# Substitutions in an antibody Fv against a DUF370 protein

The target is a DUF370 domain-containing protein from Eubacteriales.

Target sequence: MFLHIGGDVVVPIKNVIAIMDLESTTLSKDTRDFLAIAEEEGFIENISDDIPKSFIITEIDKKSKIYLSPISSTTLQKRSGFIDGISNVK

Starting Fv, numbered sequentially along each chain: VH: EVQLVESGGGLVQPGGSLRLSCAASGFKSDRAYMNWVRQAPGKGLEWVGQIEIFGKTSTTHYAESVKGRFTISRDDSKNSLYLQMNSLKTEDTAVYYCARANPFRPGRMDYWGQGTTVTVSS VL: DIVMTQTPLSLSVTPGQPASISCKSSQSLEDEAGVTLLNWVLQKPGQSPQRLIYEVSDRASGVPDRFSGSGSGTDFTLKISRVEAEDVGVYYCMQGLEGFTFGQGTKLEIK

In silico complex, binder last:
């Protein structure tokens, strides 16, 4: 099973750790620090030129990658079905 | 490693124009907060303006002292930032630095260039 | 406009002694997430500015632990527990909440 996360990018649902909102007017300090470190270490991948609405944390073979998606976290969670455990990371 | 290199400084008469460049390397310039900061001889640091970069879109902000005269732009193909300075005044004489902020920590400046000198004089 | 005021503007310190620099802002520097966007920047003689402290107290990478920042509200302090010769330069506080504004700078010299 694959999840389409924007543009021509799909990821295996089994590799998705979390689907998080970026549309909030306020991100927590911990979330900003996490994303800032990930950007500096090269783990962030932009999917499109549009302002991102969500970020998706994935892990494949113990390598982490974080996608910035133009698709809302709500839409992505619906596309993944009833996988509430994927969105529990906050 | 992140590197920022300013160029294009020089001597110009009041009312003249000059374009400064900031060449960036060691990070993806498609998501960044980039700043221009200047320092007049013997004086402190003064923020000039900022460009917020998101892919192909950008938003600019300027200090009141330069608004309407200075324009920040970019060229992604050269990984470069520009400061177009028009209607220059003697008080614009300064060393001009470019500085970067991480896109997720916009309220800071984590990397600075070496600066380029602009002298506005008759 | 947020005004940043530093005191003193000049400081002469015997090596090994402490130093303290005050910075006052004209308004709160706290953002919507409760983070105070007060930074300290160092400019050593003949060099470009360099990062020192973020968010009141977070030392930038490579900054020795003899540097510490503190404060709340509108009153902030940079302390150096034992000044060394390499610490000479001009120290600026900087707000990052609404655009950027620097204090006037504090020149630190060794006597």

Every structure and outcome here is computed, and none is confirmed by experiment.

## Trial 1

All told, the variant with heavy-chain R31M, G55E and N102R is predicted to bind more weakly than the starting design. M31 packs against target N46 and L68 but lacks the arginine's hydrogen bond to N46. E55 brings a negative charge near target D49, and R102 trades a hydrogen bond to the target A36 backbone for a salt bridge with E39. Lost bonds or repulsion could be responsible.

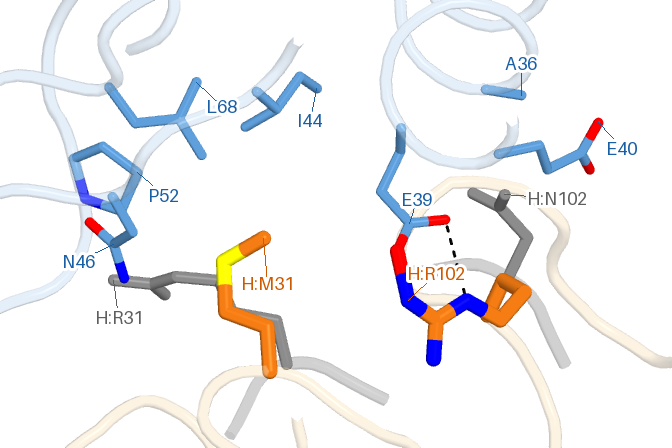
Heavy-chain R31M and N102R near target A36, E39 and N46, with old side chains gray, new ones orange and target residues blue. The close-ups each come from a single predicted structure, whose polar contacts are dashed; a bond that most other predictions lack is treated as absent in the text.

## Trial 2

Carrying heavy-chain K56N and R105Q with light-chain D58F, the modeled complex appears far less stable than the running best. The original residues form salt bridges with target D49, D33 and K29, respectively. The variant has no reliable pose, so blaming the lost charge pairs is only an inference.

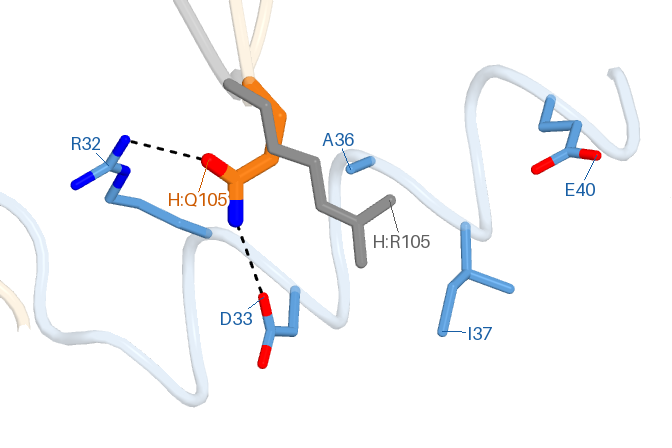
Heavy-chain R105Q near target D33 and A36.

## Trial 3

What is modeled here is heavy-chain R105Y, and it appears to impair binding severely. The CDR-H3 arginine lies against helical target residues D33 and A36 and pairs with the charge of D33. With tyrosine, the Fv cannot be placed confidently, suggesting that this version of the design relies on the salt bridge.

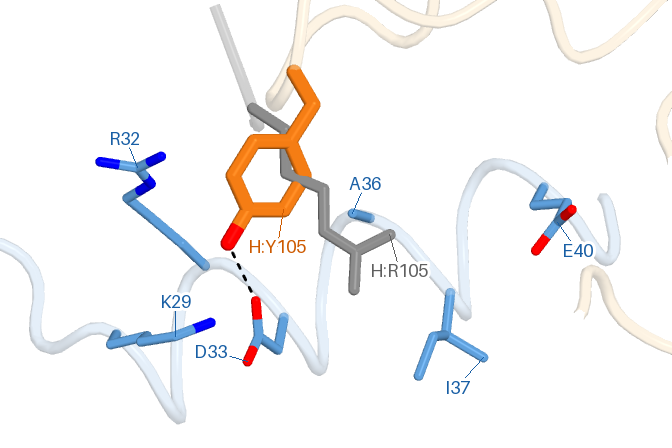
Heavy-chain R105Y near target R32, D33 and A36.

## Trial 4

Overall, the variant with heavy-chain F54M and N102V plus light-chain D31Q is predicted to bind far more weakly. F54 only grazes target D49, whereas N102 hydrogen-bonds to the target A36 backbone and D31 pairs with target R32. Valine has no polar side chain and glutamine no charge, but without a dependable pose the cause stays open.

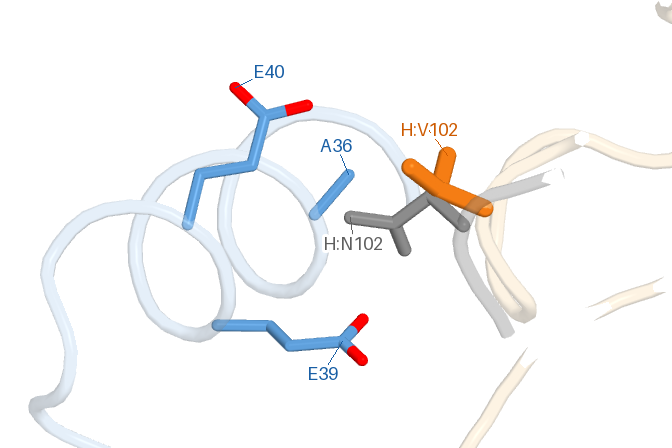
Heavy-chain N102V near target A36, E39 and E40.

## Trial 5

With light-chain E55W, the computed complex looks less stable than the running best. Tryptophan packs against target K29 and R32, replacing a glutamate that forms a salt bridge with K29. That bridge seems worth more than the packing, even though the glutamate sits near the like charge of target D33.

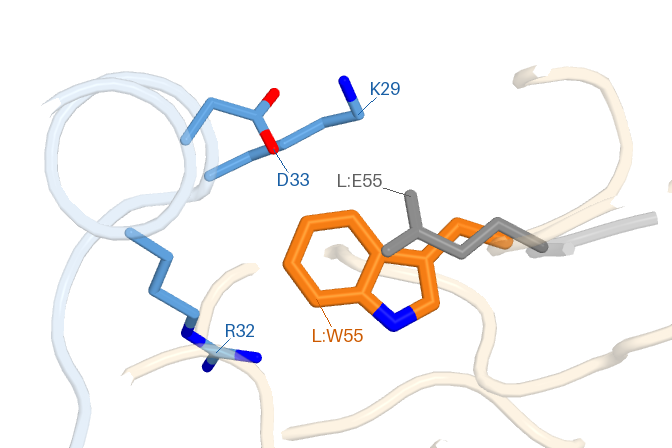
Light-chain E55W near target K29, R32 and D33.

## Trial 6

This trial models light-chain D31W, which appears to enhance binding. The CDR-L1 residue exchanges its salt bridge with target R32 for packing, plausibly because a broad aromatic ring suits arginine's flat side chain. Elsewhere, heavy-chain F54 settles against target N46 and D49, while heavy-chain K56 loses its salt bridge with D49. D31W is carried forward.

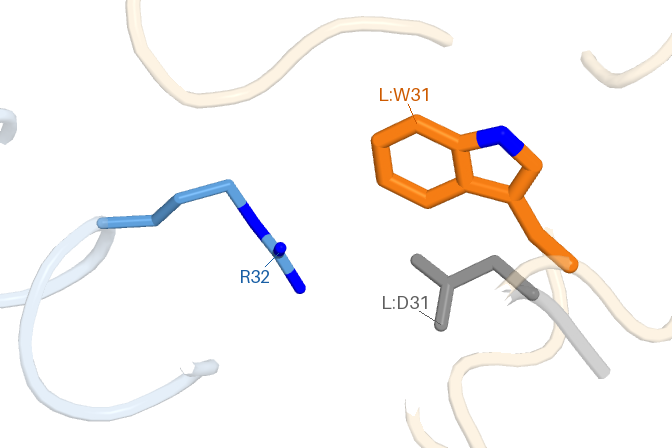
Light-chain D31W beside target R32.

## Trial 7

All told, the heavy-chain T57R variant is expected to bind about as well as the running best. Both residues hydrogen-bond to the backbone of target D49, in a loop. Arginine adds packing there without evident benefit, and the running best stays unchanged.

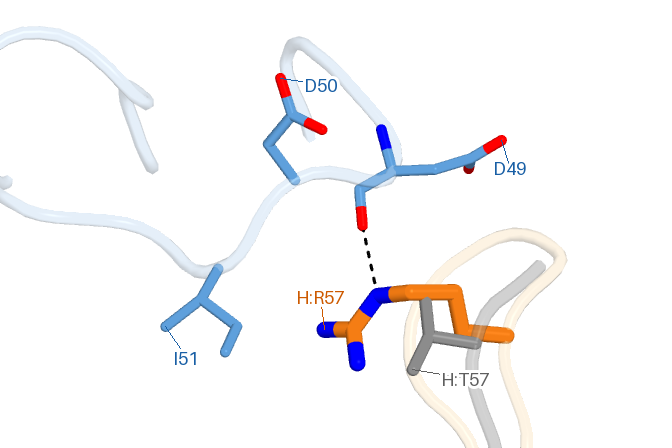
Heavy-chain T57R near target D49, D50 and I51.

## Trial 8

Carrying heavy-chain N102D, P103H and F104Y, the predicted complex appears far less stable than the running best. D102 lacks the asparagine's hydrogen bonds to target E40 and the A36 backbone, and H103 largely gives up proline's contact with target E39. Y104 gains a hydrogen bond to E39 but leaves target I44. Aspartate's inability to donate side-chain hydrogen bonds may matter, though no substitution is isolated.

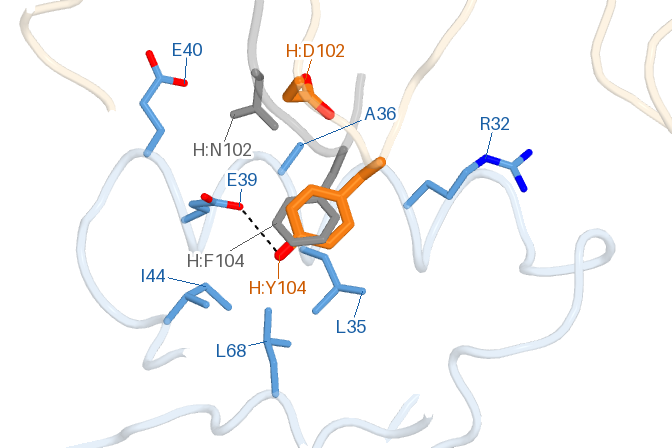
Heavy-chain F104Y and N102D near target A36, E39, E40 and I44.

## Trial 9

Modeled together, heavy-chain F54Y and R100K appear to impair binding. F54 rests against target N46, D49, D50, P52 and L68, whereas tyrosine merely brushes D49. Position 100 switches its salt bridge from target E40 to E39. The added hydroxyl may fit poorly, but either substitution could be responsible.

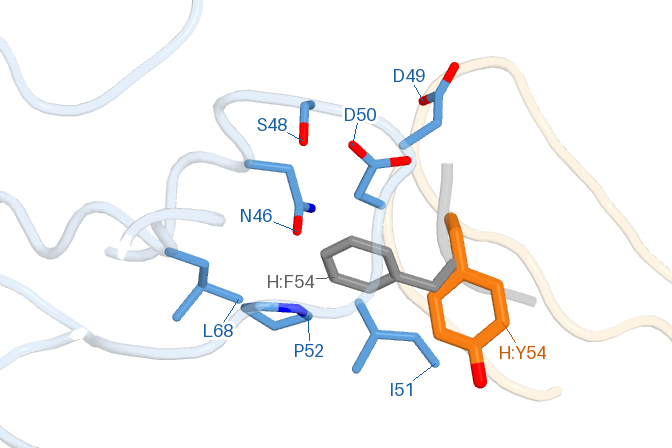
Heavy-chain F54Y near target N46, D49, P52 and L68.

## Trial 10

In sum, the heavy-chain D110Q variant is predicted to bind far more weakly. It removes a negative charge near target E40, which should ease repulsion, yet no trustworthy pose emerges. The contacts do not explain this result.

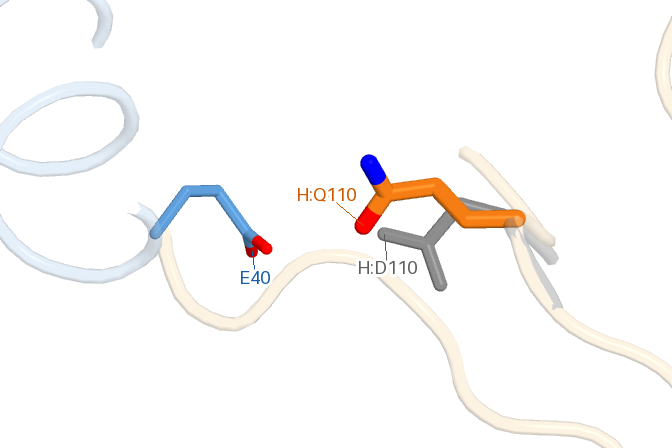
Heavy-chain D110Q, laid onto the earlier design's pose, near target E40.

## Trial 11

With heavy-chain P103Y, R105Y and D110Q, the modeled complex appears more stable than the running best. Position 103 leaves target E39 and only skims I51 and P52. Y105 lies against target R32 and A36, with a hydrogen bond to D33 replacing the salt bridge. Q110 removes the like charge near target E40 and makes no lasting contact.

R105Y and D110Q each fare badly alone, although R105Y is tried alone only before light-chain D31W. Their effects evidently depend on context, perhaps through the shape of CDR-H3. All three substitutions are carried forward.

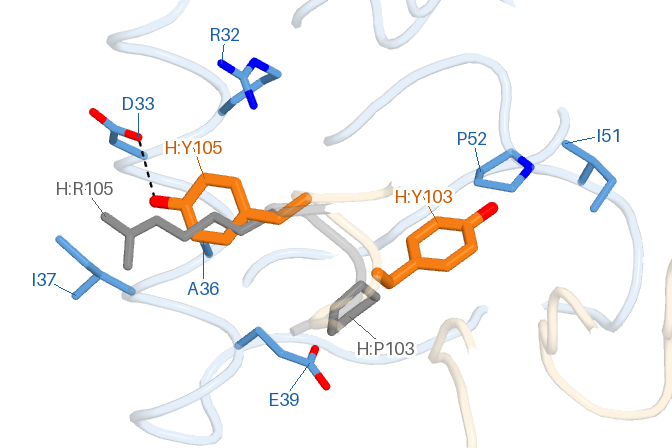
Heavy-chain R105Y and P103Y near target R32, D33, A36, I51 and P52.

## Trial 12

What is modeled in this case is heavy-chain D30K with T57R, and the pair appears to enhance binding. Position 30 goes from a faint contact with target N46 to a backbone hydrogen bond with E39, and neighboring heavy-chain K28, S29 and R31 gain contacts with target E41 or E39. R57 retains the bond to the target D49 backbone.

Since T57R alone is neutral in an earlier design, D30K is the likelier contributor, possibly by making CDR-H1 more attractive to this acidic patch. Both are carried forward.

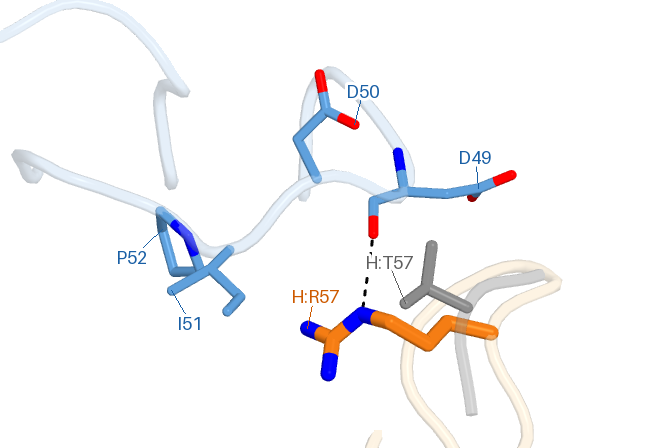
Heavy-chain T57R near target D49, D50, I51 and P52.

## Trial 13

All told, the heavy-chain F104M variant is predicted to bind far more weakly. Phenylalanine spans target L35, A36 and E39 in a helix and I44 and L68 in strands. Methionine reaches only R32, L35 and A36, and CDR-H1 loses backbone hydrogen bonds to E39. The rigid ring probably fills this largely hydrophobic site better than a flexible chain.

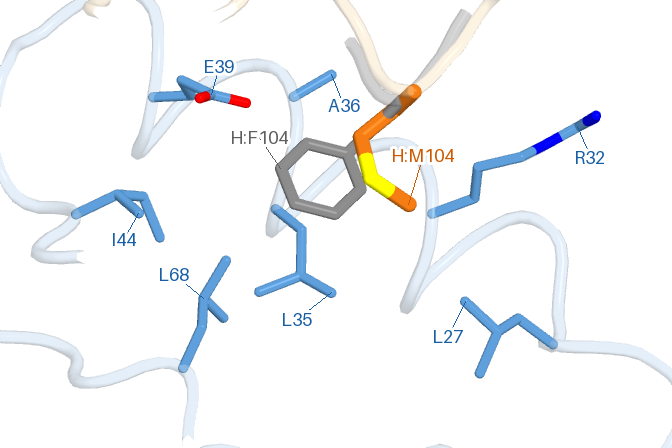
Heavy-chain F104M near target L35, A36, E39, I44 and L68.

## Trial 14

Carrying heavy-chain G55L, the computed complex appears less stable than the running best. Leucine packs against target N46, which glycine hardly reaches, but heavy-chain K56 loses its packing on target D49 and light-chain E55 its salt bridge with target K29. Glycine's small size or backbone freedom may help seat CDR-H2.

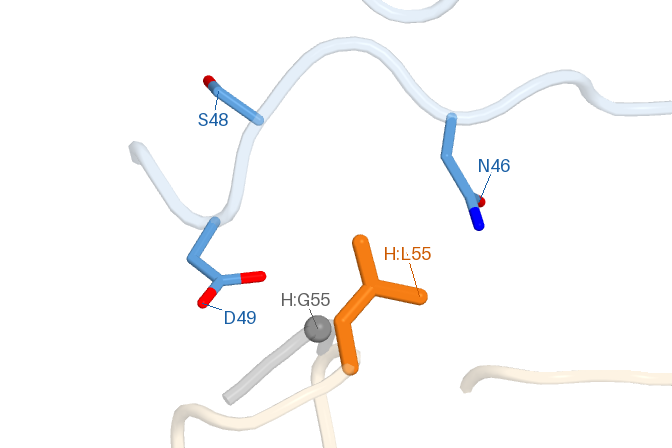
Heavy-chain G55L near target N46, S48 and D49.

## Trial 15

The substitution modeled here is heavy-chain R31T, and it appears to impair binding. Arginine packs against and hydrogen-bonds with target E39 and I44, forms a salt bridge with E39 and also bonds to N46. Threonine keeps only the N46 bond, presumably lacking the reach and charge for the rest.

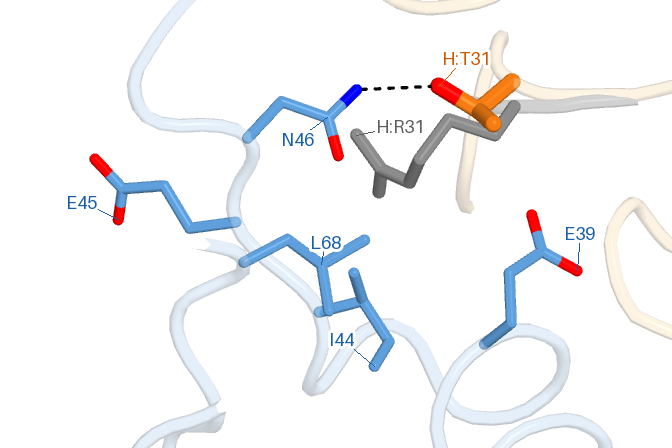
Heavy-chain R31T near target E39, I44 and N46.

## Trial 16

Overall, the variant with heavy-chain F104I and light-chain V35D is expected to bind far more weakly. Like methionine, isoleucine loses target E39, I44 and L68. D35 turns a glancing contact with target R32 into a salt bridge. The resemblance to trial 13 points toward the missing ring, though V35D is not tested alone.

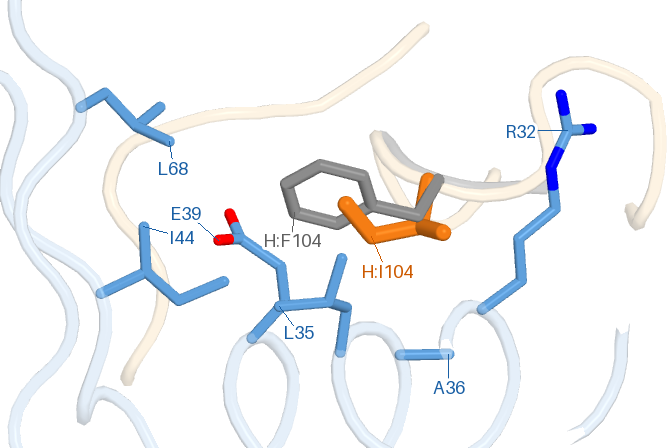
Heavy-chain F104I near target L35, A36, I44 and L68.

## Trial 17

With heavy-chain F54K and Y105H, the predicted complex looks less stable than the running best. Histidine preserves tyrosine's packing on target R32 and A36 and its hydrogen bond to D33. Lysine gives up phenylalanine's packing on target N46, D49, P52 and L68, making F54K the more likely cause.

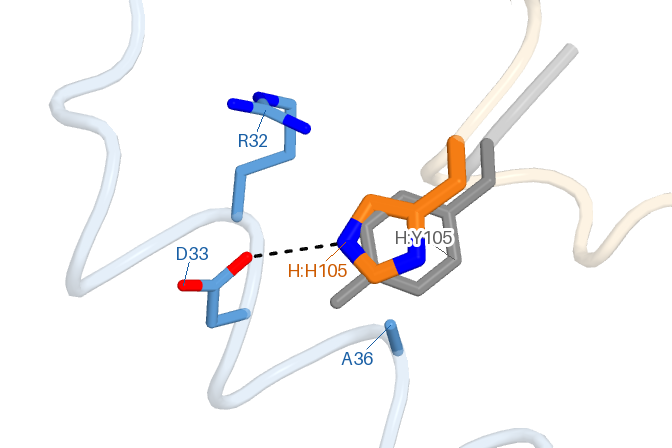
Heavy-chain Y105H near target R32, D33 and A36.

## The overall best design

The design from trial 12 is the overall best, carrying light-chain D31W and heavy-chain D30K, T57R, P103Y, R105Y and D110Q. Its interface is modeled with confidence, and its predicted binding is far better than the starting design's.

Final sequence: VH: EVQLVESGGGLVQPGGSLRLSCAASGFKSKRAYMNWVRQAPGKGLEWVGQIEIFGKRSTTHYAESVKGRFTISRDDSKNSLYLQMNSLKTEDTAVYYCARANYFYPGRMQYWGQGTTVTVSS VL: DIVMTQTPLSLSVTPGQPASISCKSSQSLEWEAGVTLLNWVLQKPGQSPQRLIYEVSDRASGVPDRFSGSGSGTDFTLKISRVEAEDVGVYYCMQGLEGFTFGQGTKLEIK

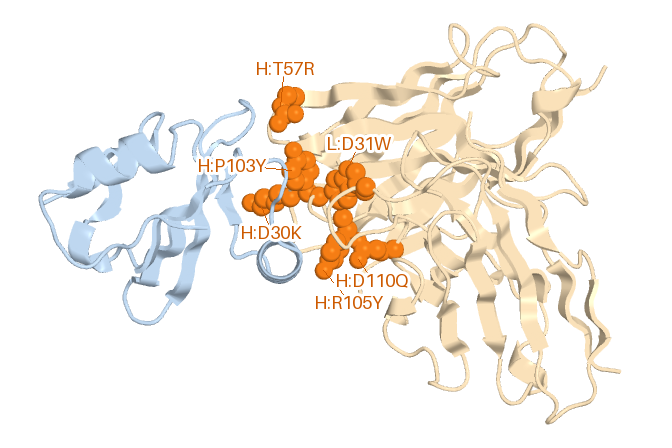
The final complex, with the target pale blue, the binder pale orange and side chains that differ from the start as orange spheres.

## What this target wants

The predictions favor phenylalanine at heavy-chain 104, spanning the target's helix and strands, and at heavy-chain 54, against target N46, D49, P52 and L68. Target R32 is well served by aromatic neighbors: light-chain W31 and, alongside the other CDR-H3 substitutions, heavy-chain Y105.

Around that packing, they favor complementary polar groups. The acidic target stretch E39 to E41 suits a positive CDR-H1, especially the long heavy-chain R31, and a hydrogen-bond donor such as asparagine at heavy-chain 102. Target K29 suits acidic residues at light-chain 55 and 58.

The predictions argue against aliphatic replacements at heavy-chain 104, polar ones at heavy-chain 54, bulk at heavy-chain 55 and shorter, uncharged residues at heavy-chain 31. They support heavy-chain P103Y, R105Y and D110Q only as a set.